# Designing a nanobody against TusC

The target is the sulfurtransferase complex subunit TusC from Gammaproteobacteria: MSTTETKNLLFVFDKAPHSSPAAKEGLDALLTASAFGQNVTLLLIGDGIYQIMTNQDPSLLPSKNTAAIFQALDMYGIEKIVTLQSTLDERNLTTADLTIECGIISNDEIADLYSAQQQILSF

The starting binder is a nanobody (VHH) of 115 residues: EVQLVESGGGLVQTGDSLRLSCAASGSDFILLIMAWFRQAPGKQRELVARVDIAGQAKYADFAKVRFTISRDTAKQTVYLQMSSLRPEDTAVYYCAVADKRGIYWGQGTQVTVSS

Modelled complex:
């Protein structure tokens, strides 16, 4: 018997690609939750924004496999991808520096986003 | 390696129905997404529909009314039921599946809709 209870899940990536192995675990969880019908949102803040950056410094880039998955998130059905304006500003980045479309949210919007989630997972 | 076998294409008349099938084999991981794309001559490949493991589907605007995607998890097979076919539906239809490691493509099956 299958239940279709949909949960709102927030996946927060806030660590640089090479500082922790957590990104692969987070992607596995994100892809699985989305594929099983959960309402997922991906939030890239802090150094997590480098997971989707077109950086010329190879030391900041994720592995090829990880980068390829982030670039294909729409194929996996993940369309709610957001960051903060302050995350971009603090790093002198704009949306043109990102490999995928990413929404920019305000402080008010992030508070509303967090309050609407059944679970918040950090990576 | 994941292998995909599409079938069910062919030549039909305007207004006819067709059912495309795509059987996947050889994946070491759960197939998270199964999908159909199409490519008409001189045009870019475009999504027709995709379905996740929970059965949630997304359709391109042109497909929402006339096409239905479904999957059979036991057979690792995805279907595209196409109704009220029109000449503009003429294209090579490609099966695509995705696991946690990437996206895999079939060889394509031709669908031709004559007036």
């Amino acid at each position: 018997m299958s239940t279709t209870e949909t949960k709102n899940l927030l996946f927060v990536f806030d660590k640089a690609p090479h500082s922790s192995p957590a990104a692969k675990e987070g992607l596995d969880a994100l892809l699985t939750a989305s594929a099983f019908g959960q309402n997922v949102t991906l939030l890239l803040i802090g150094d997590g924004i480098y997971q989707i950056m077109t950086n010329q410094d190879p030391s900041l880039l994720p592995s090829k496999n990880t980068a390829a998955i982030f670039q294909a998130l729409d194929m996996y059905g993940i369309e709610k991808i957001v960051t903060l304006q302050s995350t971009l500003d603090e790093r002198n980045l704009t949306t043109a520096d990102l490999t995928i479309e990413c929404g920019i949210i305000s402080n008010d919007e992030i508070a509303d986003l967090y309050s609407a989630q059944q679970q918040i997972l950090s990576f | 390696e994941v292998q995909l076998v599409e079938s069910g294409g062919g030549l039909v008349q305007t207004g006819d129905s067709l059912r495309l099938s795509c059987a996947a084999s050889g994946s070491d991981f759960i197939l998270l997404i199964m999908a159909w794309f199409r490519q008409a001559p001189g045009k870019q490949r475009e999504l027709v529909a995709r379905v996740d493991i929970a059965g949630q589907a997304k359709y391109a605007d042109f497909a929402k009314v006339r096409f239905t995607i479904s999957r059979d998890t036991a057979k690792q097979t995805v279907y595209l039921q196409m109704s009220s076919l029109r000449p503009e539906d003429t294209a090579v239809y490609y099966c695509a599946v995705a696991d946690k490691r990437g996206i895999y493509w079939g060889q394509g099956t031709q669908v031709t809709v004559s007036s």

The site is mostly helical, with target Leu31, Ala35 and Phe36 in one stretch, Met75 and Tyr76 in another, and Glu79 on a nearby loop. The binder meets it with all three antigen-binding loops, CDR1 to CDR3, and with framework Phe37. Numbering runs sequentially along each chain and follows no antibody scheme.

All structures and outcomes here are computed predictions, untested by experiment. Each candidate carries mutations in the binder and is compared with the baseline, the best design up to that point.

## CDR3 and CDR1 at target Tyr76

Mutating aspartate 99 to glutamate is predicted to be very damaging. In the baseline, the backbone of CDR3 Asp99 hydrogen-bonds to target Tyr76, whereas the candidate has no reliable bound arrangement. The charge is unchanged, so the extra length may disturb the loop that presents this backbone.

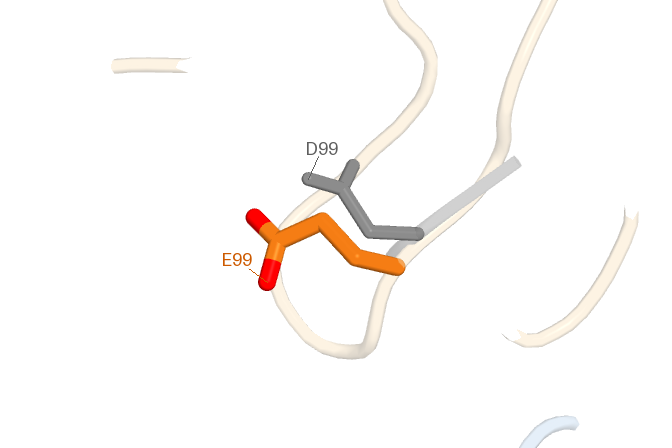
Aspartate 99 to glutamate, with the old side chain gray and the new one orange; target residues, blue in the close-ups, are too distant to appear here. In every panel, a dashed line is a polar contact in that particular model; the text follows the consensus of the predictions, so the two can differ.

Changing isoleucine 33 to valine together with aspartate 99 to asparagine is predicted to be advantageous. Val33 in CDR1 still rests against target Tyr76, and Asn99 keeps the backbone hydrogen bond to it. The pair removes a methyl group and a negative charge, but the contacts do not explain the gain. Both mutations enter the baseline.

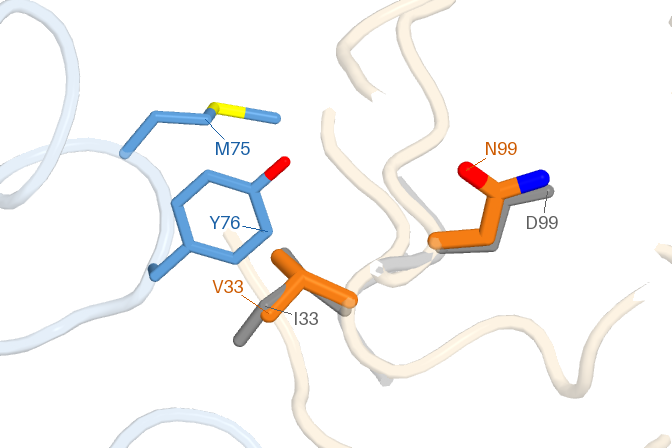
Isoleucine 33 to valine and aspartate 99 to asparagine, with target Met75 and Tyr76.

With glycine 102 to leucine, predicted affinity falls sharply. Gly102 in CDR3 only grazes target Ile69 and Tyr76, and the leucine candidate cannot be placed on the target with confidence. There may be no room for a side chain, or the loop may need a backbone shape that glycine adopts most easily.

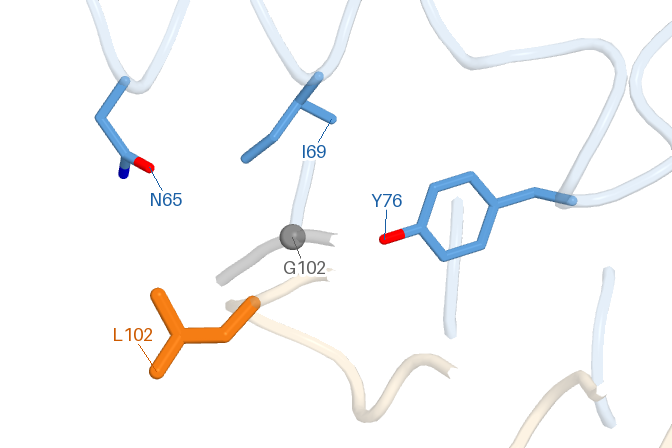
Glycine 102 to leucine, with target Asn65, Ile69 and Tyr76.

## CDR2 and CDR1 at target Glu79 and the helices

Mutating lysine 58 to phenylalanine is predicted to be highly deleterious. Lys58 in CDR2 forms a salt bridge with target Glu79. An uncharged aromatic ring cannot replace that pairing, which may be why no convincing complex emerges.

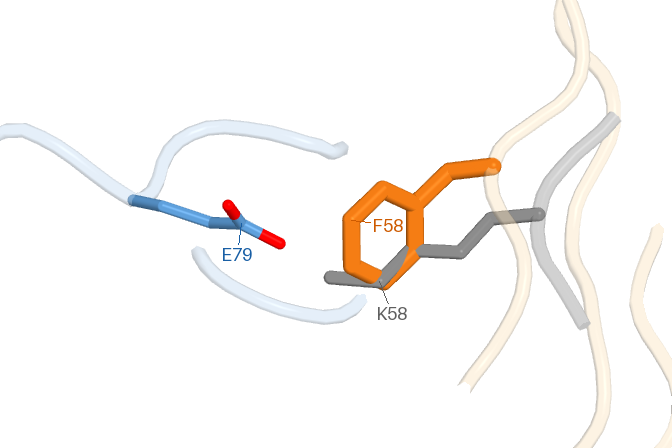
Lysine 58 to phenylalanine, beside target Glu79.

The combination of leucine 32 to valine and alanine 35 to leucine is predicted to be very harmful. In CDR1, binder Leu32 lies against target Leu31, Ala35 and Tyr76, while binder Ala35 touches target Met75. The candidate has no dependable binding mode. Valine may be too short to bridge the two helical stretches, or leucine may crowd Met75, and the two effects cannot be separated.

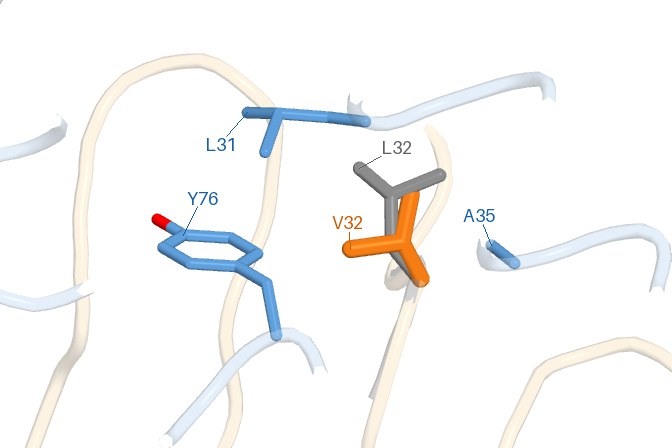
Leucine 32 to valine, overlaid on the earlier design's pose, with target Leu31, Ala35 and Tyr76.

## Around target Asp28, Leu31 and Tyr76

Predicted affinity rises on changing lysine 100 to leucine. Lys100 in CDR3 forms a salt bridge with target Asp28. Leu100 instead nestles against target Asp28 and Leu31, and its backbone hydrogen-bonds to target Lys24. Nonpolar packing and the new hydrogen bond apparently outweigh the charge pair, and Leu100 joins the baseline.

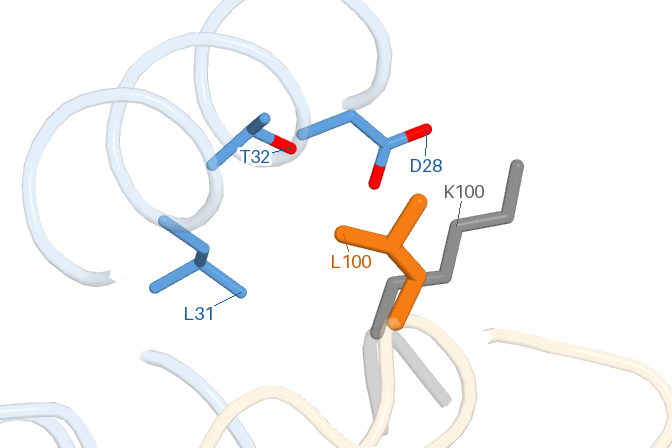
Lysine 100 to leucine, with target Asp28, Leu31 and Thr32.

Reverting valine 33 to isoleucine is predicted to be neutral. Either side chain contacts target Tyr76, although with isoleucine, binder Ala98 loses its contact with target Met75. This suggests that the earlier paired gain owes more to Asn99 than to Val33. The baseline keeps valine.

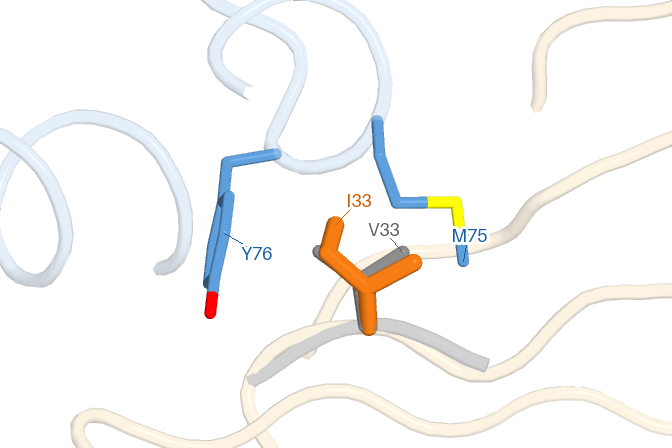
Valine 33 to isoleucine, next to target Met75 and Tyr76.

Mutating leucine 100 to methionine is predicted to be strongly damaging. Met100 still touches target Asp28 but loses both the packing against target Leu31 and the backbone hydrogen bond to target Lys24. Since both residues are nonpolar, leucine's branched shape seems to matter in addition to its hydrophobicity.

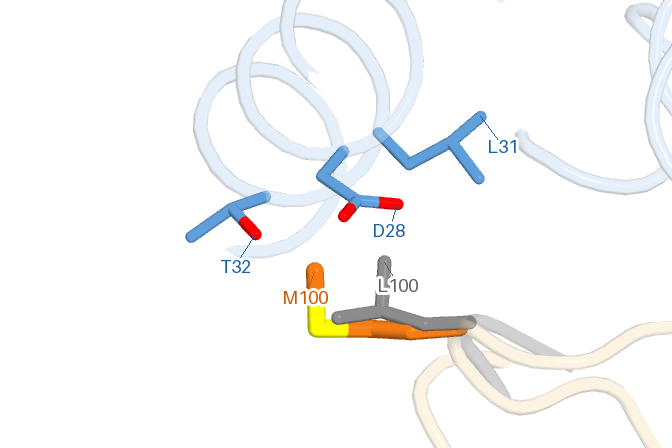
Leucine 100 to methionine, with target Asp28, Leu31 and Thr32.

## The patch at target Met75 and Tyr76

Changing alanine 98 to leucine is predicted to be tolerated, with no clear gain. Like alanine, leucine at this CDR3 position contacts target Met75 and Tyr76, but binder Ala35 no longer reaches Met75. The added bulk seems only to redistribute the packing, and Ala98 stays.

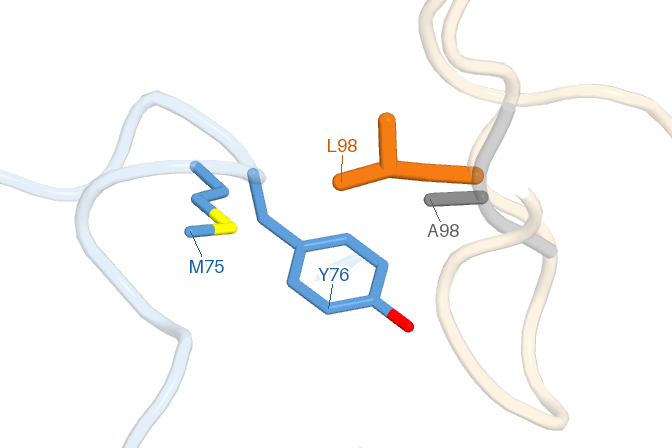
Alanine 98 to leucine, beside target Met75 and Tyr76.

For isoleucine 103 to glutamate, predicted affinity falls steeply. Ile103 in CDR3 lies against target Met75 and Tyr76, and with glutamate the binder finds no well-defined position. A likely reason is the cost of stripping water from a carboxylate to set it against a largely nonpolar surface.

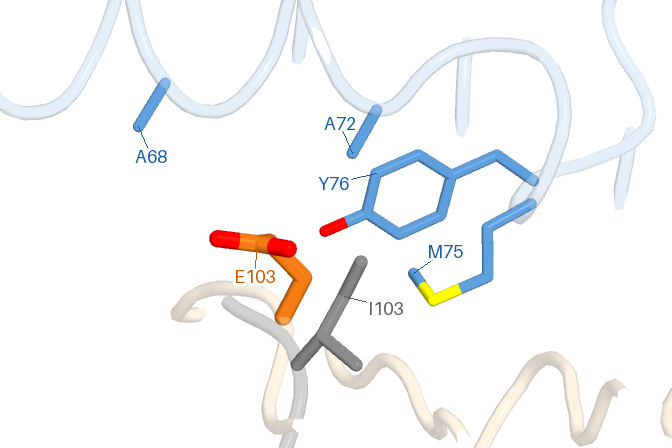
Isoleucine 103 to glutamate, with target Ala68, Ala72, Met75 and Tyr76.

Mutating valine 33 to glutamate is predicted to be severely deleterious. Val33 contacts target Tyr76 in the baseline, while the candidate yields no trustworthy complex. As valine and isoleucine perform alike, this position appears to accept a small change in size much more readily than a negative charge.

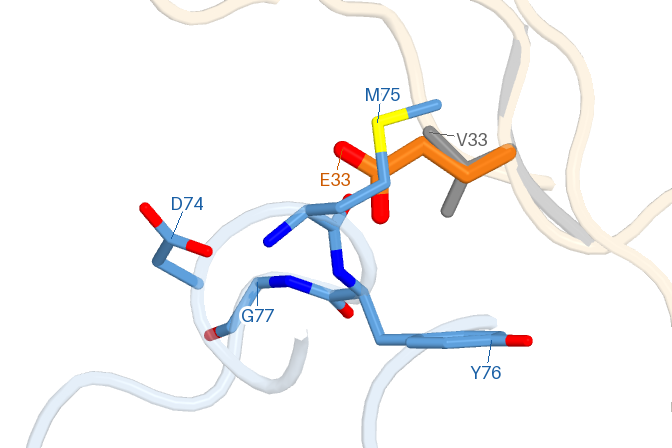
Valine 33 to glutamate, overlaid on the earlier design's pose, with target Asp74, Met75, Tyr76 and Gly77.

## CDR3 across the helices

Pairing alanine 96 to serine with leucine 100 to phenylalanine is predicted to be very damaging. In the baseline, Ala96 in CDR3 only brushes target Met75, while Leu100 engages target Lys24, Asp28 and Leu31. The candidate's placement is too uncertain to give contacts, and this pair alone cannot distinguish the effect of the added hydroxyl from that of the ring.

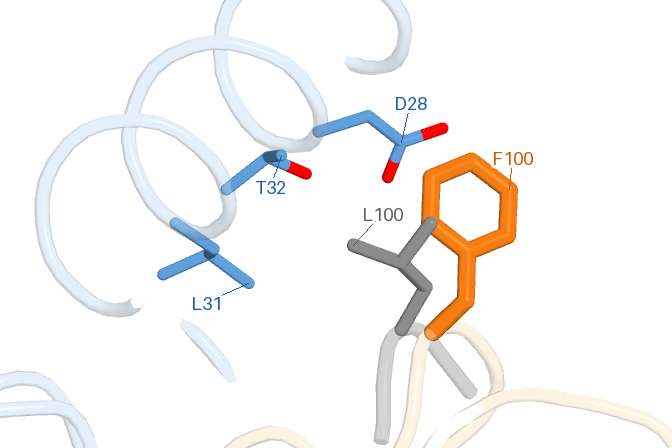
Leucine 100 to phenylalanine, overlaid on the earlier design's pose, with target Asp28, Leu31 and Thr32.

On its own, leucine 100 to phenylalanine is predicted to be very harmful too. Phe100 still contacts target Asp28 and Leu31, but the hydrogen bond to target Lys24 disappears, and binder Ala35 and Ala98 both lose touch with target Met75. The ring may shift the binder as a whole. This mutation is enough for a large loss without Ser96, whose own effect remains unknown.

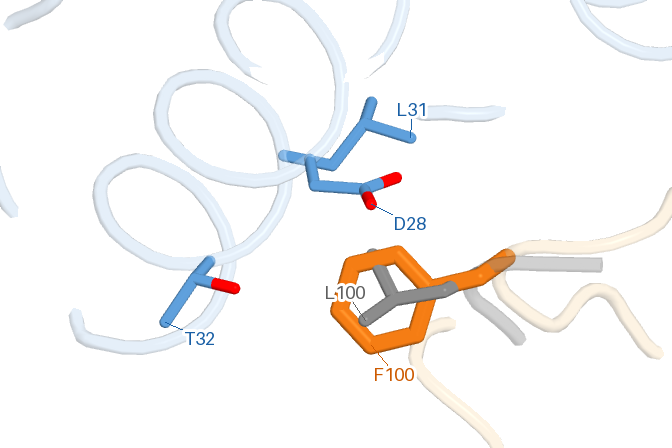
Leucine 100 to phenylalanine, with target Asp28, Leu31 and Thr32.

## CDR2 and the surroundings of target Met75

Changing arginine 50 to glutamine makes predicted affinity fall a long way. Arg50 in CDR2 hydrogen-bonds to the backbone of target Asp74, lies along target Met75 and forms a salt bridge with target Glu79. Glutamine is shorter and uncharged, so it probably cannot serve all these partners, and no reliable complex is modelled.

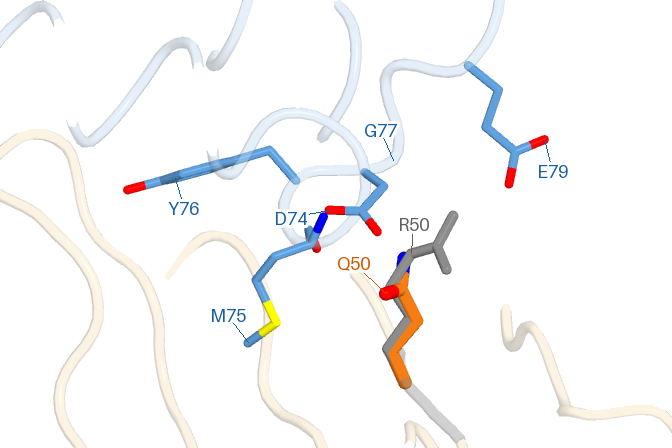
Arginine 50 to glutamine, overlaid on the earlier design's pose, with target residues including Asp74, Met75 and Glu79.

Together, isoleucine 53 to threonine and alanine 98 to asparagine are predicted to be highly deleterious. Ile53 in CDR2 rests on target Ala35 and Phe36 and shares a backbone-to-backbone hydrogen bond with that alanine, while binder Ala98 contacts target Met75 and Tyr76. The candidate has no settled binding mode. Both mutations bring polar groups to nonpolar contacts, so either or both could be responsible.

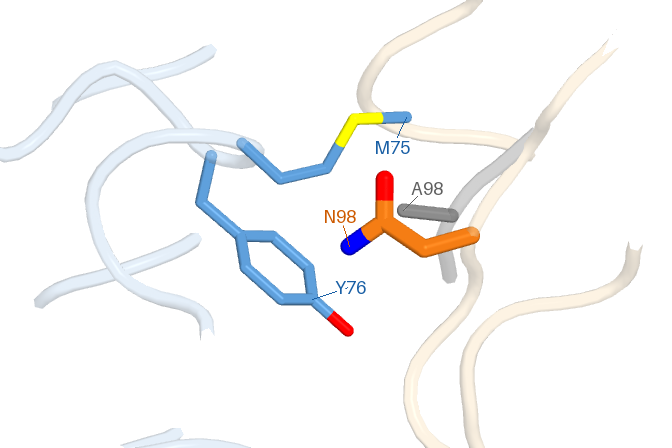
Alanine 98 to asparagine, overlaid on the earlier design's pose, with target Met75 and Tyr76.

Mutating valine 97 to alanine is predicted to be harmless but brings no benefit. Both residues make only glancing contact with target Met75, though neighbouring binder Ala98 loses its own contact with that methionine. This CDR3 side chain seems to contribute little to the interface, and the baseline retains Val97.

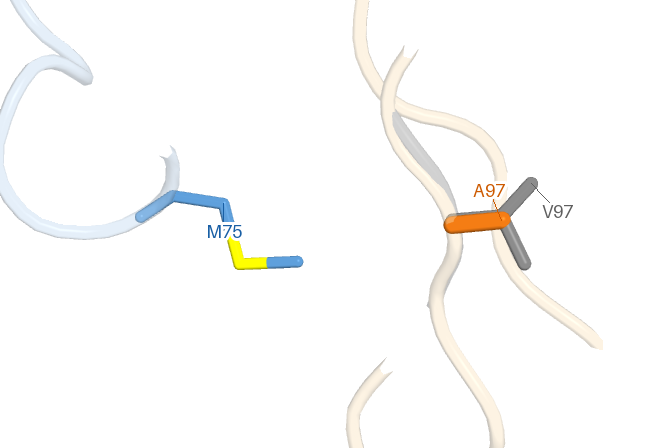
Valine 97 to alanine, near target Met75.

Changing binder alanine 35 to tryptophan is predicted to be harmful. Trp35 keeps the contact with target Met75, and binder Trp105 gains one. However, binder Leu32 and Val33 come away from target Tyr76, and binder Ala98 from Met75. The large ring appears to disrupt more useful packing than it adds.

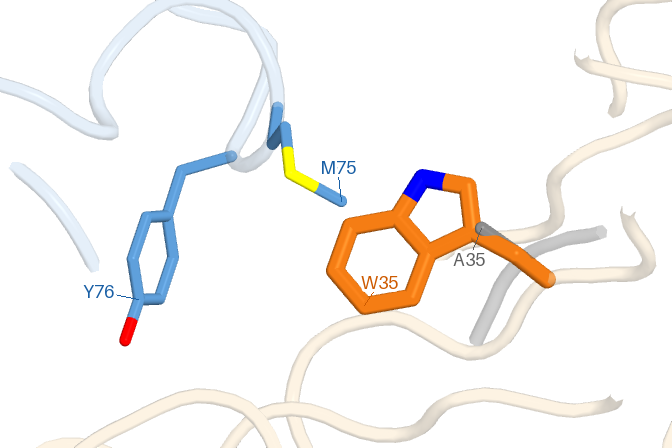
Binder alanine 35 to tryptophan, with target Met75 and Tyr76.

The mutation of arginine 50 to asparagine is predicted to be severely damaging. Where arginine reaches target Asp74, Met75 and Glu79, asparagine leaves the binder without a credible placement. The similar results for both amides suggest that this position depends on arginine's reach, its positive charge, or both.

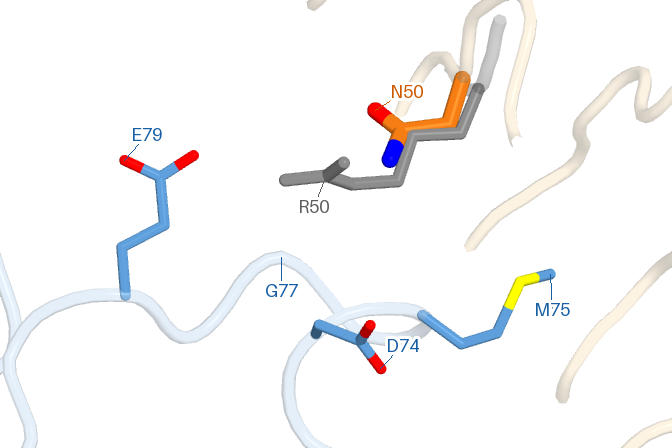
Arginine 50 to asparagine, with target Asp74, Met75, Gly77 and Glu79.

## CDR2 at target Ser34 and Ala35

Mutating aspartate 52 to asparagine is predicted to be beneficial. Asn52 in CDR2 preserves the contact with target Ala35 and adds a hydrogen bond to the backbone of target Ser34. The side chains are nearly the same size, but only the amide can donate a hydrogen bond to a backbone carbonyl, which plausibly explains the gain. Asn52 is carried forward.

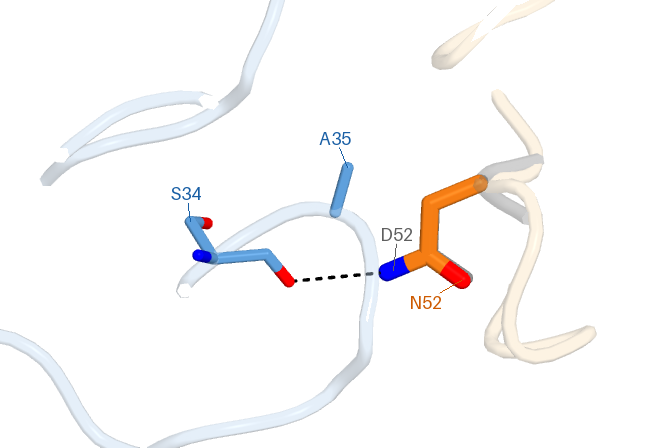
Aspartate 52 to asparagine, with target Ser34 and Ala35.

## The whole interface

The best design overall has this sequence: EVQLVESGGGLVQTGDSLRLSCAASGSDFILLVMAWFRQAPGKQRELVARVNIAGQAKYADFAKVRFTISRDTAKQTVYLQMSSLRPEDTAVYYCAVANLRGIYWGQGTQVTVSS

It carries isoleucine 33 to valine, aspartate 52 to asparagine, aspartate 99 to asparagine and lysine 100 to leucine. Its predicted affinity is far above that of the start, and its interface is modelled with confidence.

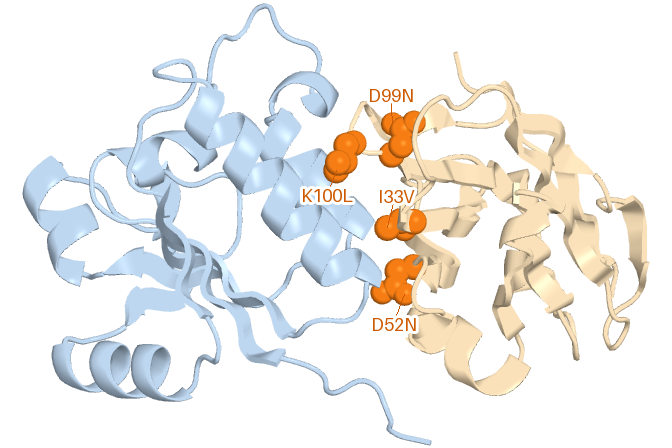
The final complex, with the target pale blue, the binder pale orange and the side chains that differ from the start as orange spheres.

The predictions favor nonpolar cover for target Met75 and Tyr76, supplied by binder Leu32, Val33, Phe37, Ala98 and Ile103. Position 33 accepts valine or isoleucine, and position 98 alanine or leucine. The backbone at position 99 hydrogen-bonds to target Tyr76, and asparagine appears to be the preferred residue there.

Along the other helical stretch, they favor leucine at binder position 100, the only residue tried that combines packing against target Leu31 with a hydrogen bond to target Lys24. They also favor asparagine at position 52, next to binder Ile53 and Ala54, which pair with the backbone of target Ala35 and lean on target Phe36. Binder Arg50 and Lys58 are best kept long and positive, since every replacement tried is predicted to be very harmful. Their salt bridges may not be the whole reason, because neither appears in the final model, where Arg50 lies against target Tyr76.

The predictions argue against glutamate at binder positions 33, 99 and 103, bulky residues in place of binder Ala35 or Gly102, and methionine or phenylalanine in place of Leu100.